Mutations in a nanobody designed against Wallemia glutathione peroxidase

The binder covers a surface of Wallemia glutathione peroxidase made of loops and short helical stretches, where exposed aromatic side chains lie among basic, acidic and small polar residues. All structures and binding effects described here are computed rather than measured.

Target sequence: MSAIAQLVEKTIADNVIAVFSKSYCPFCTRTKNLIKQLPVKPDNVAILELDERPDGADIQAYLLDKTGQRSVPNVFVKQQHIGGNDDFQAAHASGKIVQLLQGN

Starting nanobody (VHH) sequence: QVQLVESGGGLVQPGGSLRLSCVDSRSIVSIYDANWYRQAPGKERELVAALYLTGLTVYADSVKGRFTISRDNAKNTVYLQMRDLKPEDTAVYYCNLELFDGSSDDPWGQGTQVTVSS

The predicted pose of the binder on its target:
């Protein structure tokens, strides 16, 4: 397993919510704002700003291979790939995110 | 929907140069990060170069110093200038734009073949 794969997999495994983001993306900002409304401790949320990392492009390439999605935001909740902001907002509206956070 | 068209591929001898182009044929996007990927037969698609909205560029180690990604916003076109081409550069080259539109999908082109052989 490459160093990039180890980093990505550990980020997802160790956190209730993991978001791969870019700092200038308005929809990444919307995702972050929704997360603030969820019943999850900030210590259990990992957000990686890929535009601010030298390995950010490699991380995106790995995420494409892993999930079929390279776009940001790329959102994982309880190790489950949710998708982008639109997917995350829709999953929240349907109650799926809160169910996942409660252990379902 | 964004529709991407790559061009500029072809057959070239080792040491030669090519410039690939990628254009949004509908001219509907202006804010994006740009990427070039390539896929050789029997291999997975790999990142070649990225150009962030900020102007920052990232290159695969195998192409550093030989390839240059750029864009011309007036022409809504992204370029990959390839110099000192080698047989291992033989692949289909794909353009990808990150649109920051909230969706989980970003548009890809259909690819342009680059073949480097003596």
């Amino acid at each position: 397993m490459s160093a990039i794969a180890q980093l990505v997999e550990k980020t997802i495994a160790d956190n209730v919510i993991a978001v791969f983001s870019k700092s200038y993306c308005p929809f990444c900002t919307r995702t972050k704002n929704l997360i603030k409304q969820l019943p999850v401790k900030p210590d259990n949320v990992a957000i990686l700003e890929l535009d601010e990392r030298p390995d950010g492009a490699d991380i995106q390439a790995y995420l494409l291979d892993k999930t079929g999605q390279r776009s940001v935001p790329n959102v994982f909740v309880k190790q489950q790939h949710i998708g982008g902001n639109d997917d995350f907002q829709a999953a929240h509206a349907s109650g799926k995110i809160v169910q996942l956070l409660q252990g379902n | 929907q964004v529709q991407l068209v790559e061009s500029g591929g072809g057959l070239v001898q080792p040491g030669g140069s090519l410039r690939l182009s990628c254009v949004d044929s509908r001219s509907i996007v202006s804010i994006y990060d740009a990427n070039w990927y390539r896929q050789a037969p029997g291999k997975e698609r790999e990142l070649v170069a990225a150009l962030y909205l900020t102007g920052l560029t990232v290159y695969a180690d195998s192409v550093k110093g030989r390839f240059t990604i750029s864009r011309d916003n007036a022409k809504n076109t992204v370029y990959l200038q390839m110099r000192d081409l080698k047989p291992e550069d033989t692949a289909v080259y794909y353009c990808n734009l990150e649109l920051f539109d909230g969706s989980s999908d970003d548009p890809w082109g259909q690819g342009t073949q680059v073949t480097v052989s003596s």

Residues are numbered sequentially along each chain, without an antibody numbering scheme, and mutations always refer to the binder. In the starting model, binder D33 in CDR1 forms a salt bridge with target K22, and both hydrogen-bonds to and packs against target Y24. CDR2 touches target Y24, D51 and A57. In CDR3, E98 pairs with target K22 and R70, and the following residues run past target S71 and N85 to D87. Each candidate is made from, and compared with, the working design, initially this starting sequence.

The first candidate, Y52W+F100G+D101G, is expected to strengthen binding. In CDR2, Y52 packs on target D51 and hydrogen-bonds to the A57 backbone, whereas the larger tryptophan spreads across target K22, L50, D51, G56 and A57. In CDR3, position 100 gives up its packing on target K22, Y24, C25 and V72, and the two glycines form backbone hydrogen bonds with target N85 and D86. The pose shifts, bringing binder Y32 onto target F27 and binder L47 onto target R70. Broader packing and a more pliable loop may both contribute. This becomes the working design.

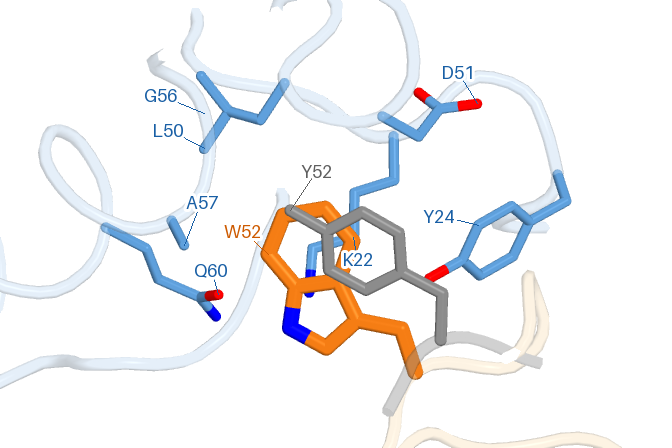
Y52W beside target K22, L50, D51, G56 and A57, with the old side chain in gray, the new one in orange and target residues in blue. These views use one predicted model apiece and draw its polar contacts as dashes; the text goes by what most predictions agree on, which may be fewer bonds.

When W52Y+G100S+G102Y+S104Q is modeled, the complex is strongly destabilized. No reliable pose emerges, so the new contacts are unknown. The candidate removes the broad tryptophan ring and adds side chains to CDR3 near target N85 to D87, and either change could be costly.

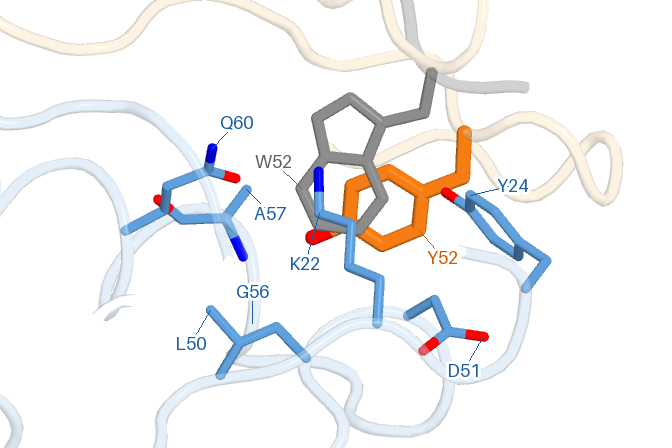
W52Y with target K22, L50, D51, G56 and A57.

For this binder, Y32F+A50R+W52R+G100L is predicted to hinder binding severely. The model cannot place it with confidence. Arginines at CDR2 positions 50 and 52 would bring positive charge close to target R70 and K22, a plausible source of repulsion on top of the lost tryptophan packing.

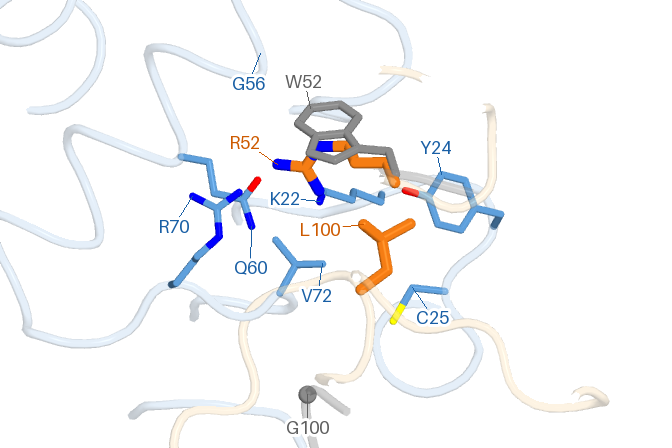
W52R and G100L laid onto the working design's pose, near target K22, Y24, R70 and V72.

The expectation is that D33L+W52Q+E98Y greatly weakens binding. Its orientation on the target is uncertain. Both acids that pair with target K22 are gone, including the one that also pairs with R70, and glutamine offers much less packing surface than tryptophan.

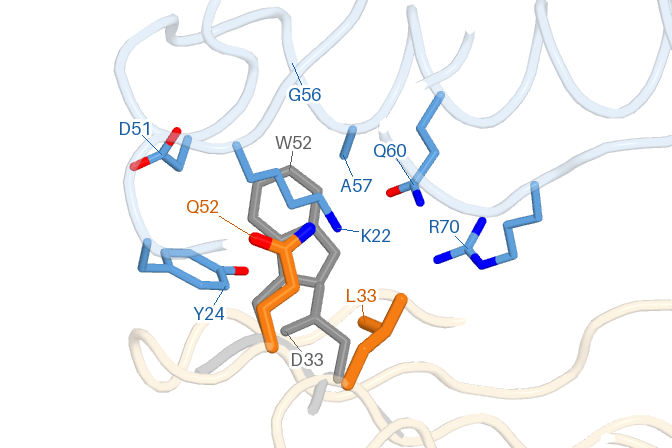
W52Q and D33L laid onto the working design's pose, near target K22, Y24, D51 and A57.

Modeling L56R+L99D+G102S+S103G gives a more stable complex. In CDR2, L56 only grazes target A57, but the long arginine reaches the backbone of target R53 and hydrogen-bonds to it. In CDR3, the backbones of S102 and G103 bond to target S71 and D87, replacing faint contacts, while position 99 stays peripheral. Binder V58 also packs on target A57. The added hydrogen bonds may account for the gain, and all four mutations pass into the working design.

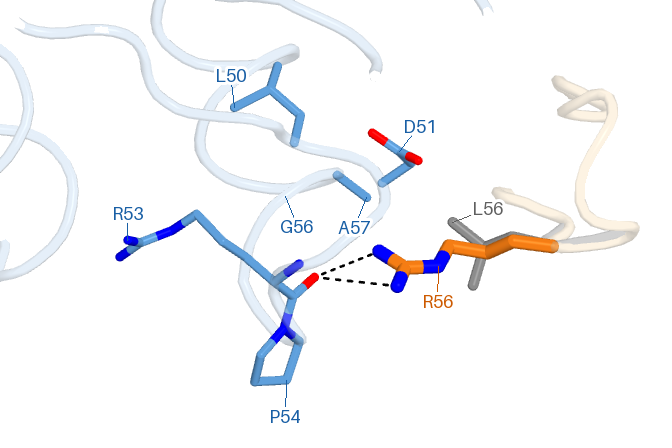
L56R with target D51, R53, P54 and A57.

In this background, Y32W+D33S+L53T+G103L is predicted to be very detrimental to binding. No dependable pose is found. Serine cannot keep the D33 salt bridge to target K22, and leucine may crowd the spot where the G103 backbone meets target D87.

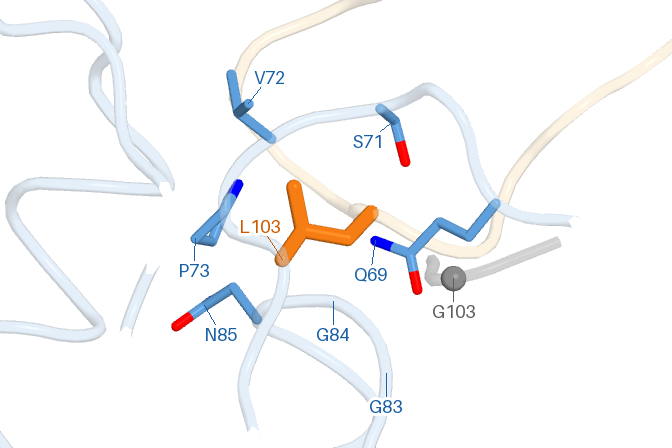
G103L laid onto the working design's pose, near target Q69, S71, G84 and N85.

Y32I+A50P+G101N is expected to make binding much weaker. Binder position 32 leaves target F27 for Y24, P50 remains only lightly in touch with target R70, and binder L47 loses its packing there. Yet N101 keeps the backbone bond to target D86 and adds hydrogen bonds to N85 and D86 and packing on F27. The contacts alone do not explain so large a loss, though proline may distort the strand leading into CDR2.

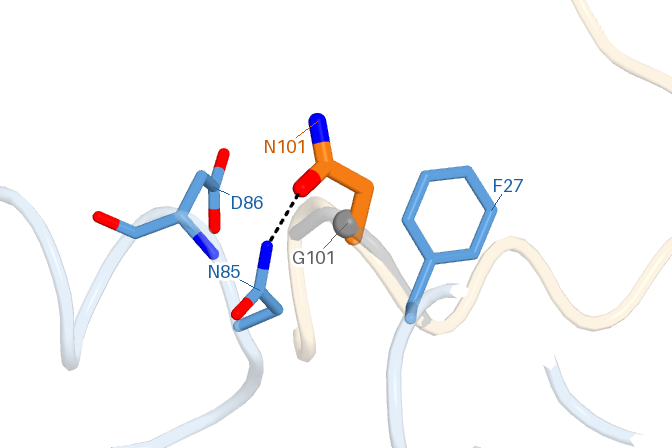
G101N with target F27, N85 and D86.

With Y32F+W52P+G101V, the modeled complex is far less stable. The binder finds no well-defined position. Proline cannot cover the patch that W52 spans, and branched valine may restrict the backbone that bonds to target D86.

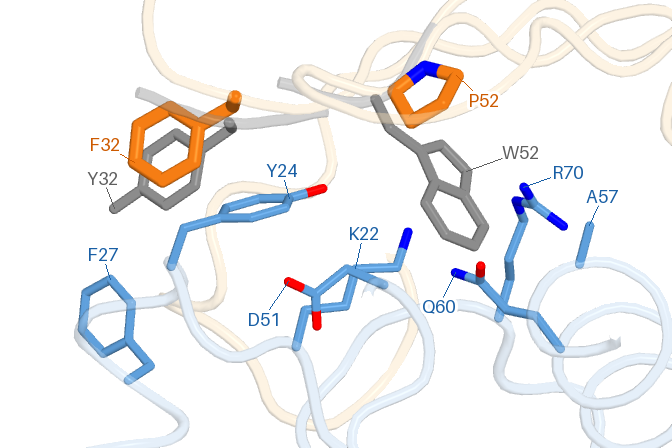
W52P and Y32F near target K22, F27, D51 and A57.

For this binder, W52E+L53M+E98Q is predicted to impair binding sharply. E52 gains a salt bridge to target K22 but loses the tryptophan's packing, while M53 stays on target Y24. Neutral Q98 gives up the salt bridges to target K22 and R70 and instead contacts S71 and the V72 backbone. The new ion pair apparently cannot make up for these losses.

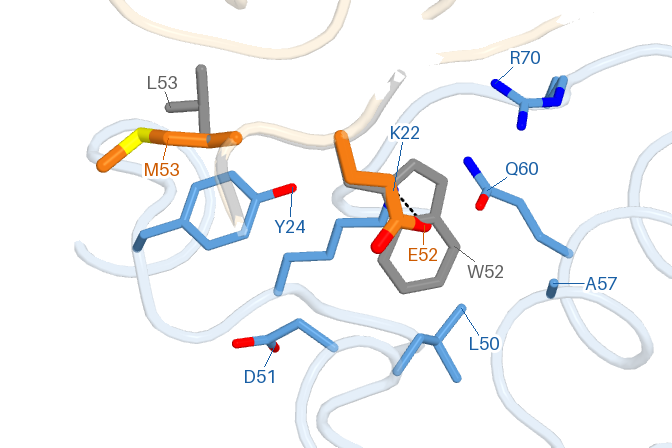
W52E and L53M with target K22, Y24, D51 and A57.

The prediction for D99E+G100F+S102A+G103T is a large loss of binding. F100 packs on target Y24, C25, F27 and V72 in place of the backbone bond to N85, and binder Y32 loses its hold on F27. T103 packs on target D87 instead of hydrogen-bonding to it, while positions 99 and 102 change little. The added packing may come at the expense of the fit of CDR1 and CDR3.

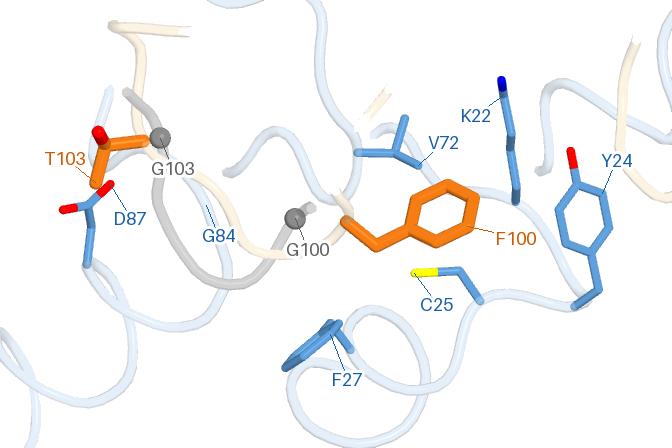
G100F and G103T with target Y24, F27, V72 and D87.

When N35E+L53K+T54F+G100Y is modeled, the complex is destabilized. At the end of CDR1, position 35 trades a hydrogen bond to target R70 for a salt bridge to K22. K53 still packs on target Y24, F54 only brushes it, and Y100 lies on target P26. The pose shifts, separating binder Y32 from target F27 and bringing framework E44 near the like-charged target D65, which may explain the decline.

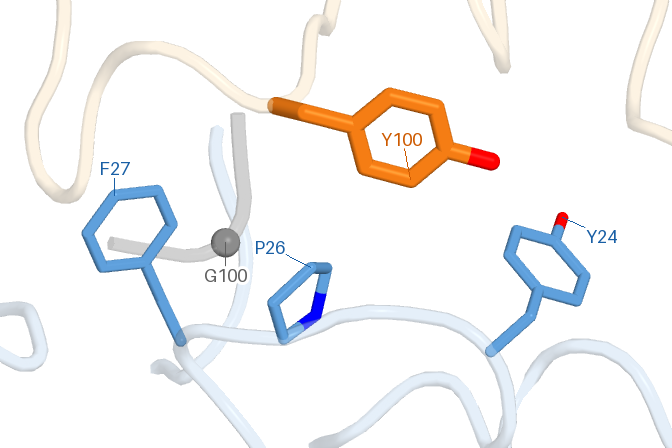
G100Y with target Y24, P26 and F27, the old binder laid onto the new pose.

Here, D33N+L53M+T54G is predicted to hinder binding badly. The model settles on no clear pose. All three positions contact target Y24 in the working design. Asparagine keeps the shape of D33 but not the charge that pairs with target K22, and glycine removes the T54 side chain.

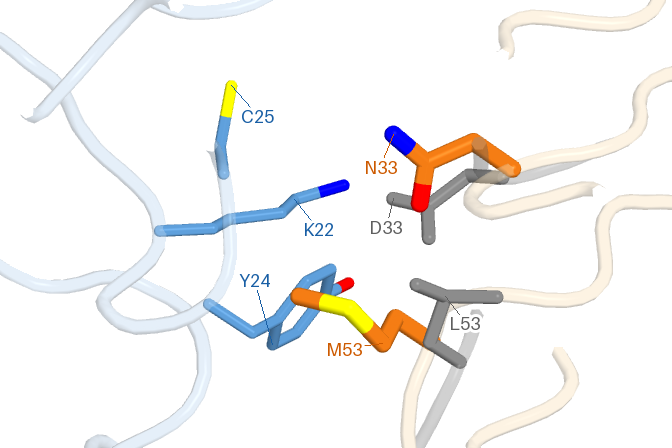
D33N and L53M laid onto the working design's pose, near target K22, Y24 and C25.

R56M+E98H+S102A is expected to weaken binding substantially. Its placement is unresolved. Methionine cannot donate the arginine's hydrogen bond to the target R53 backbone, and histidine lacks the negative charge that suits target K22 and R70.

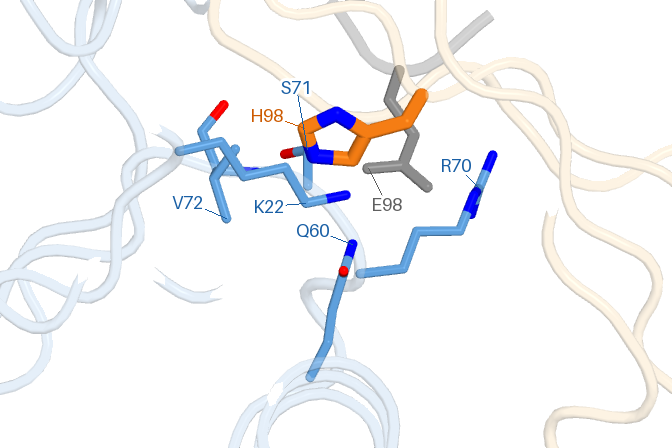
E98H near target K22, Q60 and R70.

Once Y32R+N35S+S102L+G103S is modeled, the complex loses much of its stability. Binder positions 32 and 35 no longer hold target F27 and R70, and binder E98 loses its R70 salt bridge. L102 makes only glancing contacts, and the backbone bond at position 103 moves from target D87 to D86. Framework E44 again nears target D65. Together these changes suggest a loosened interface.

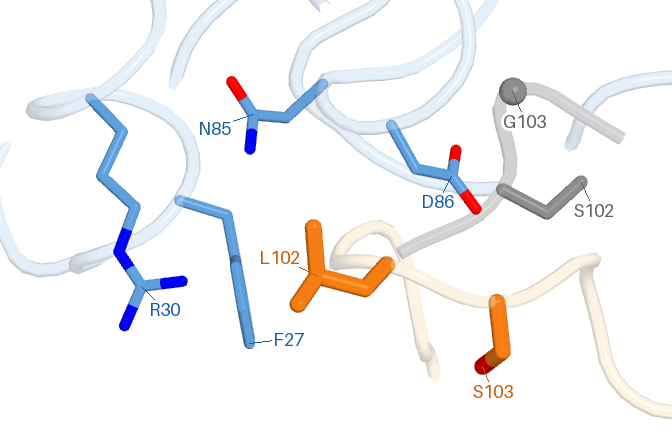
S102L and G103S with target F27, R30, N85 and D86, the old binder laid onto the new pose.

For this binder, Y32F+L53V+G100Y is predicted to help binding. F32 packs on target P26 as well as F27, a nonpolar patch suited to a ring without a hydroxyl, and V53 stays on target Y24. Y100 packs on target S71, while binder G101 takes over the backbone bond to N85. Binder E98 loses its links to target K22 and Q60 but keeps the R70 salt bridge. Both Y32F and G100Y also occur in earlier candidates with poorer predictions, so their value may depend on the accompanying residues. This becomes the working design.

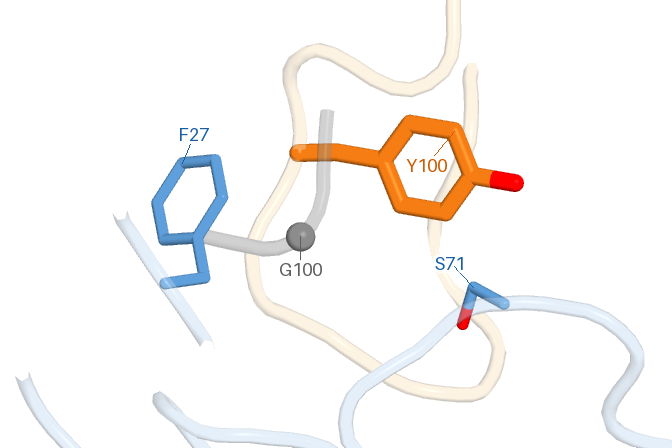
G100Y with target F27 and S71, the old binder laid onto the new pose.

The expectation is that F32I+W52F+G101Y+S102G markedly weakens binding. I32 has no stable contact, and F52 covers only target D51 and A57. Y101 merely skims target F27, losing the backbone bonds to N85 and D86, and position 102 remains marginal. The pose shifts and binder G103 releases target D87. Smaller side chains at 32 and 52 and a bulky one at 101 may all spoil the fit.

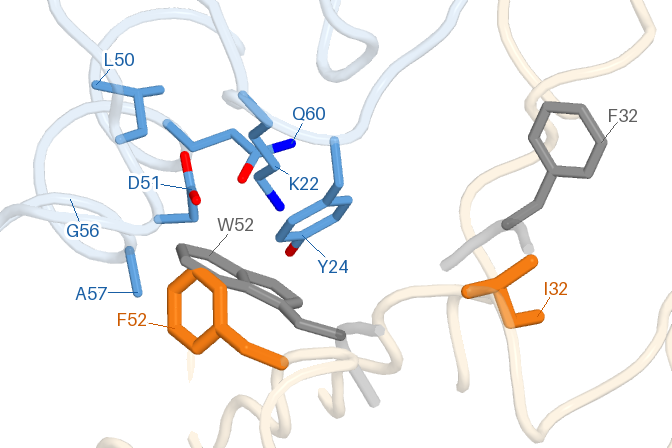
W52F and F32I with target K22, Y24, D51 and A57.

Modeling A50W+V53I+D99V+G101W yields a severely destabilized complex. No trustworthy pose results. Tryptophans replace very small residues beside target R70 and against the N85 and D86 backbone, so crowding is a plausible cause.

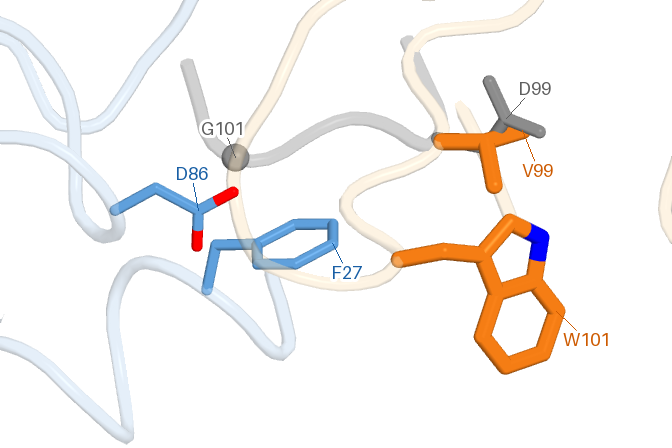
G101W and D99V laid onto the working design's pose, near target F27 and D86.

In this background, F32Y+D33G+R56Y+S102T is predicted to harm binding considerably. The pose is again undetermined. Glycine removes the D33 side chain from target K22 and Y24, and tyrosine is unlikely to reproduce the bonds from binder R56 to the backbone of target D51 and R53.

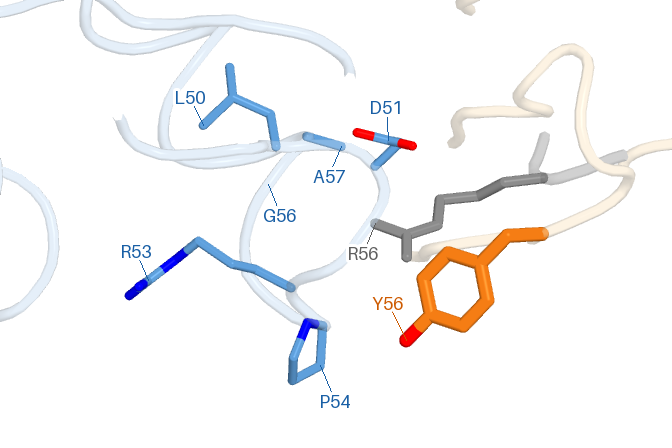
R56Y near target D51, R53, P54 and A57.

The best design overall combines the three accepted candidates and differs from the start by Y32F+Y52W+L53V+L56R+L99D+F100Y+D101G+G102S+S103G. It is predicted to bind far better than the starting nanobody, and its interface is modeled with confidence.

Final sequence: QVQLVESGGGLVQPGGSLRLSCVDSRSIVSIFDANWYRQAPGKERELVAALWVTGRTVYADSVKGRFTISRDNAKNTVYLQMRDLKPEDTAVYYCNLEDYGSGSDDPWGQGTQVTVSS

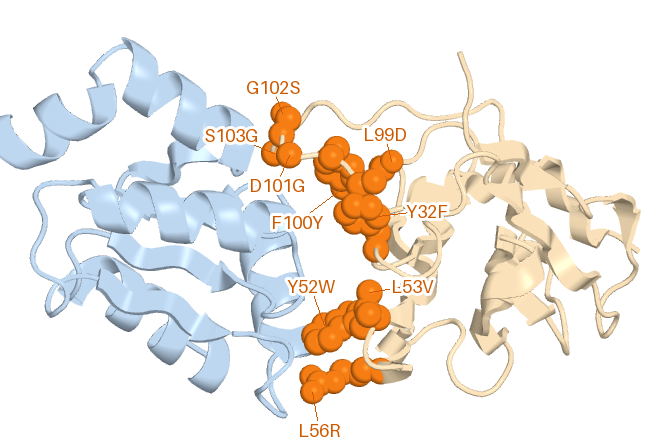
The whole final complex, with the target in pale blue, the binder in pale orange and side chains that differ from the start as orange spheres.

Because every candidate changes several residues, the preferences of this target are inferences from shared patterns. The predictions favor tryptophan at binder position 52, spanning target K22, L50, D51, G56 and A57, and aspartate at 33, engaging target K22 and Y24. They also favor glutamate at 98, opposite target R70. Every candidate that replaces W52, D33 or E98 is predicted to bind far less well.

Around these anchors, the models favor phenylalanine at binder position 32 on target P26 and F27, compact V53 and T54 on target Y24, and arginine at 56 to reach the backbone of target D51 and R53. Binder L47 and V58 add nonpolar packing on target R70 and A57. In CDR3, glycines at 101 and 103 appear to let the backbone bond to target N85, D86 and D87, while position 100 can take glycine or, in a suitable context, tyrosine.

The predictions argue against removing the charge at 33 or 98, shrinking the ring at 52, replacing the aromatic residue at 32 with isoleucine or arginine, and putting larger side chains at 50, 101 or 103. Extra contacts at one position are not enough to improve predicted binding when the rest of this arrangement is disturbed.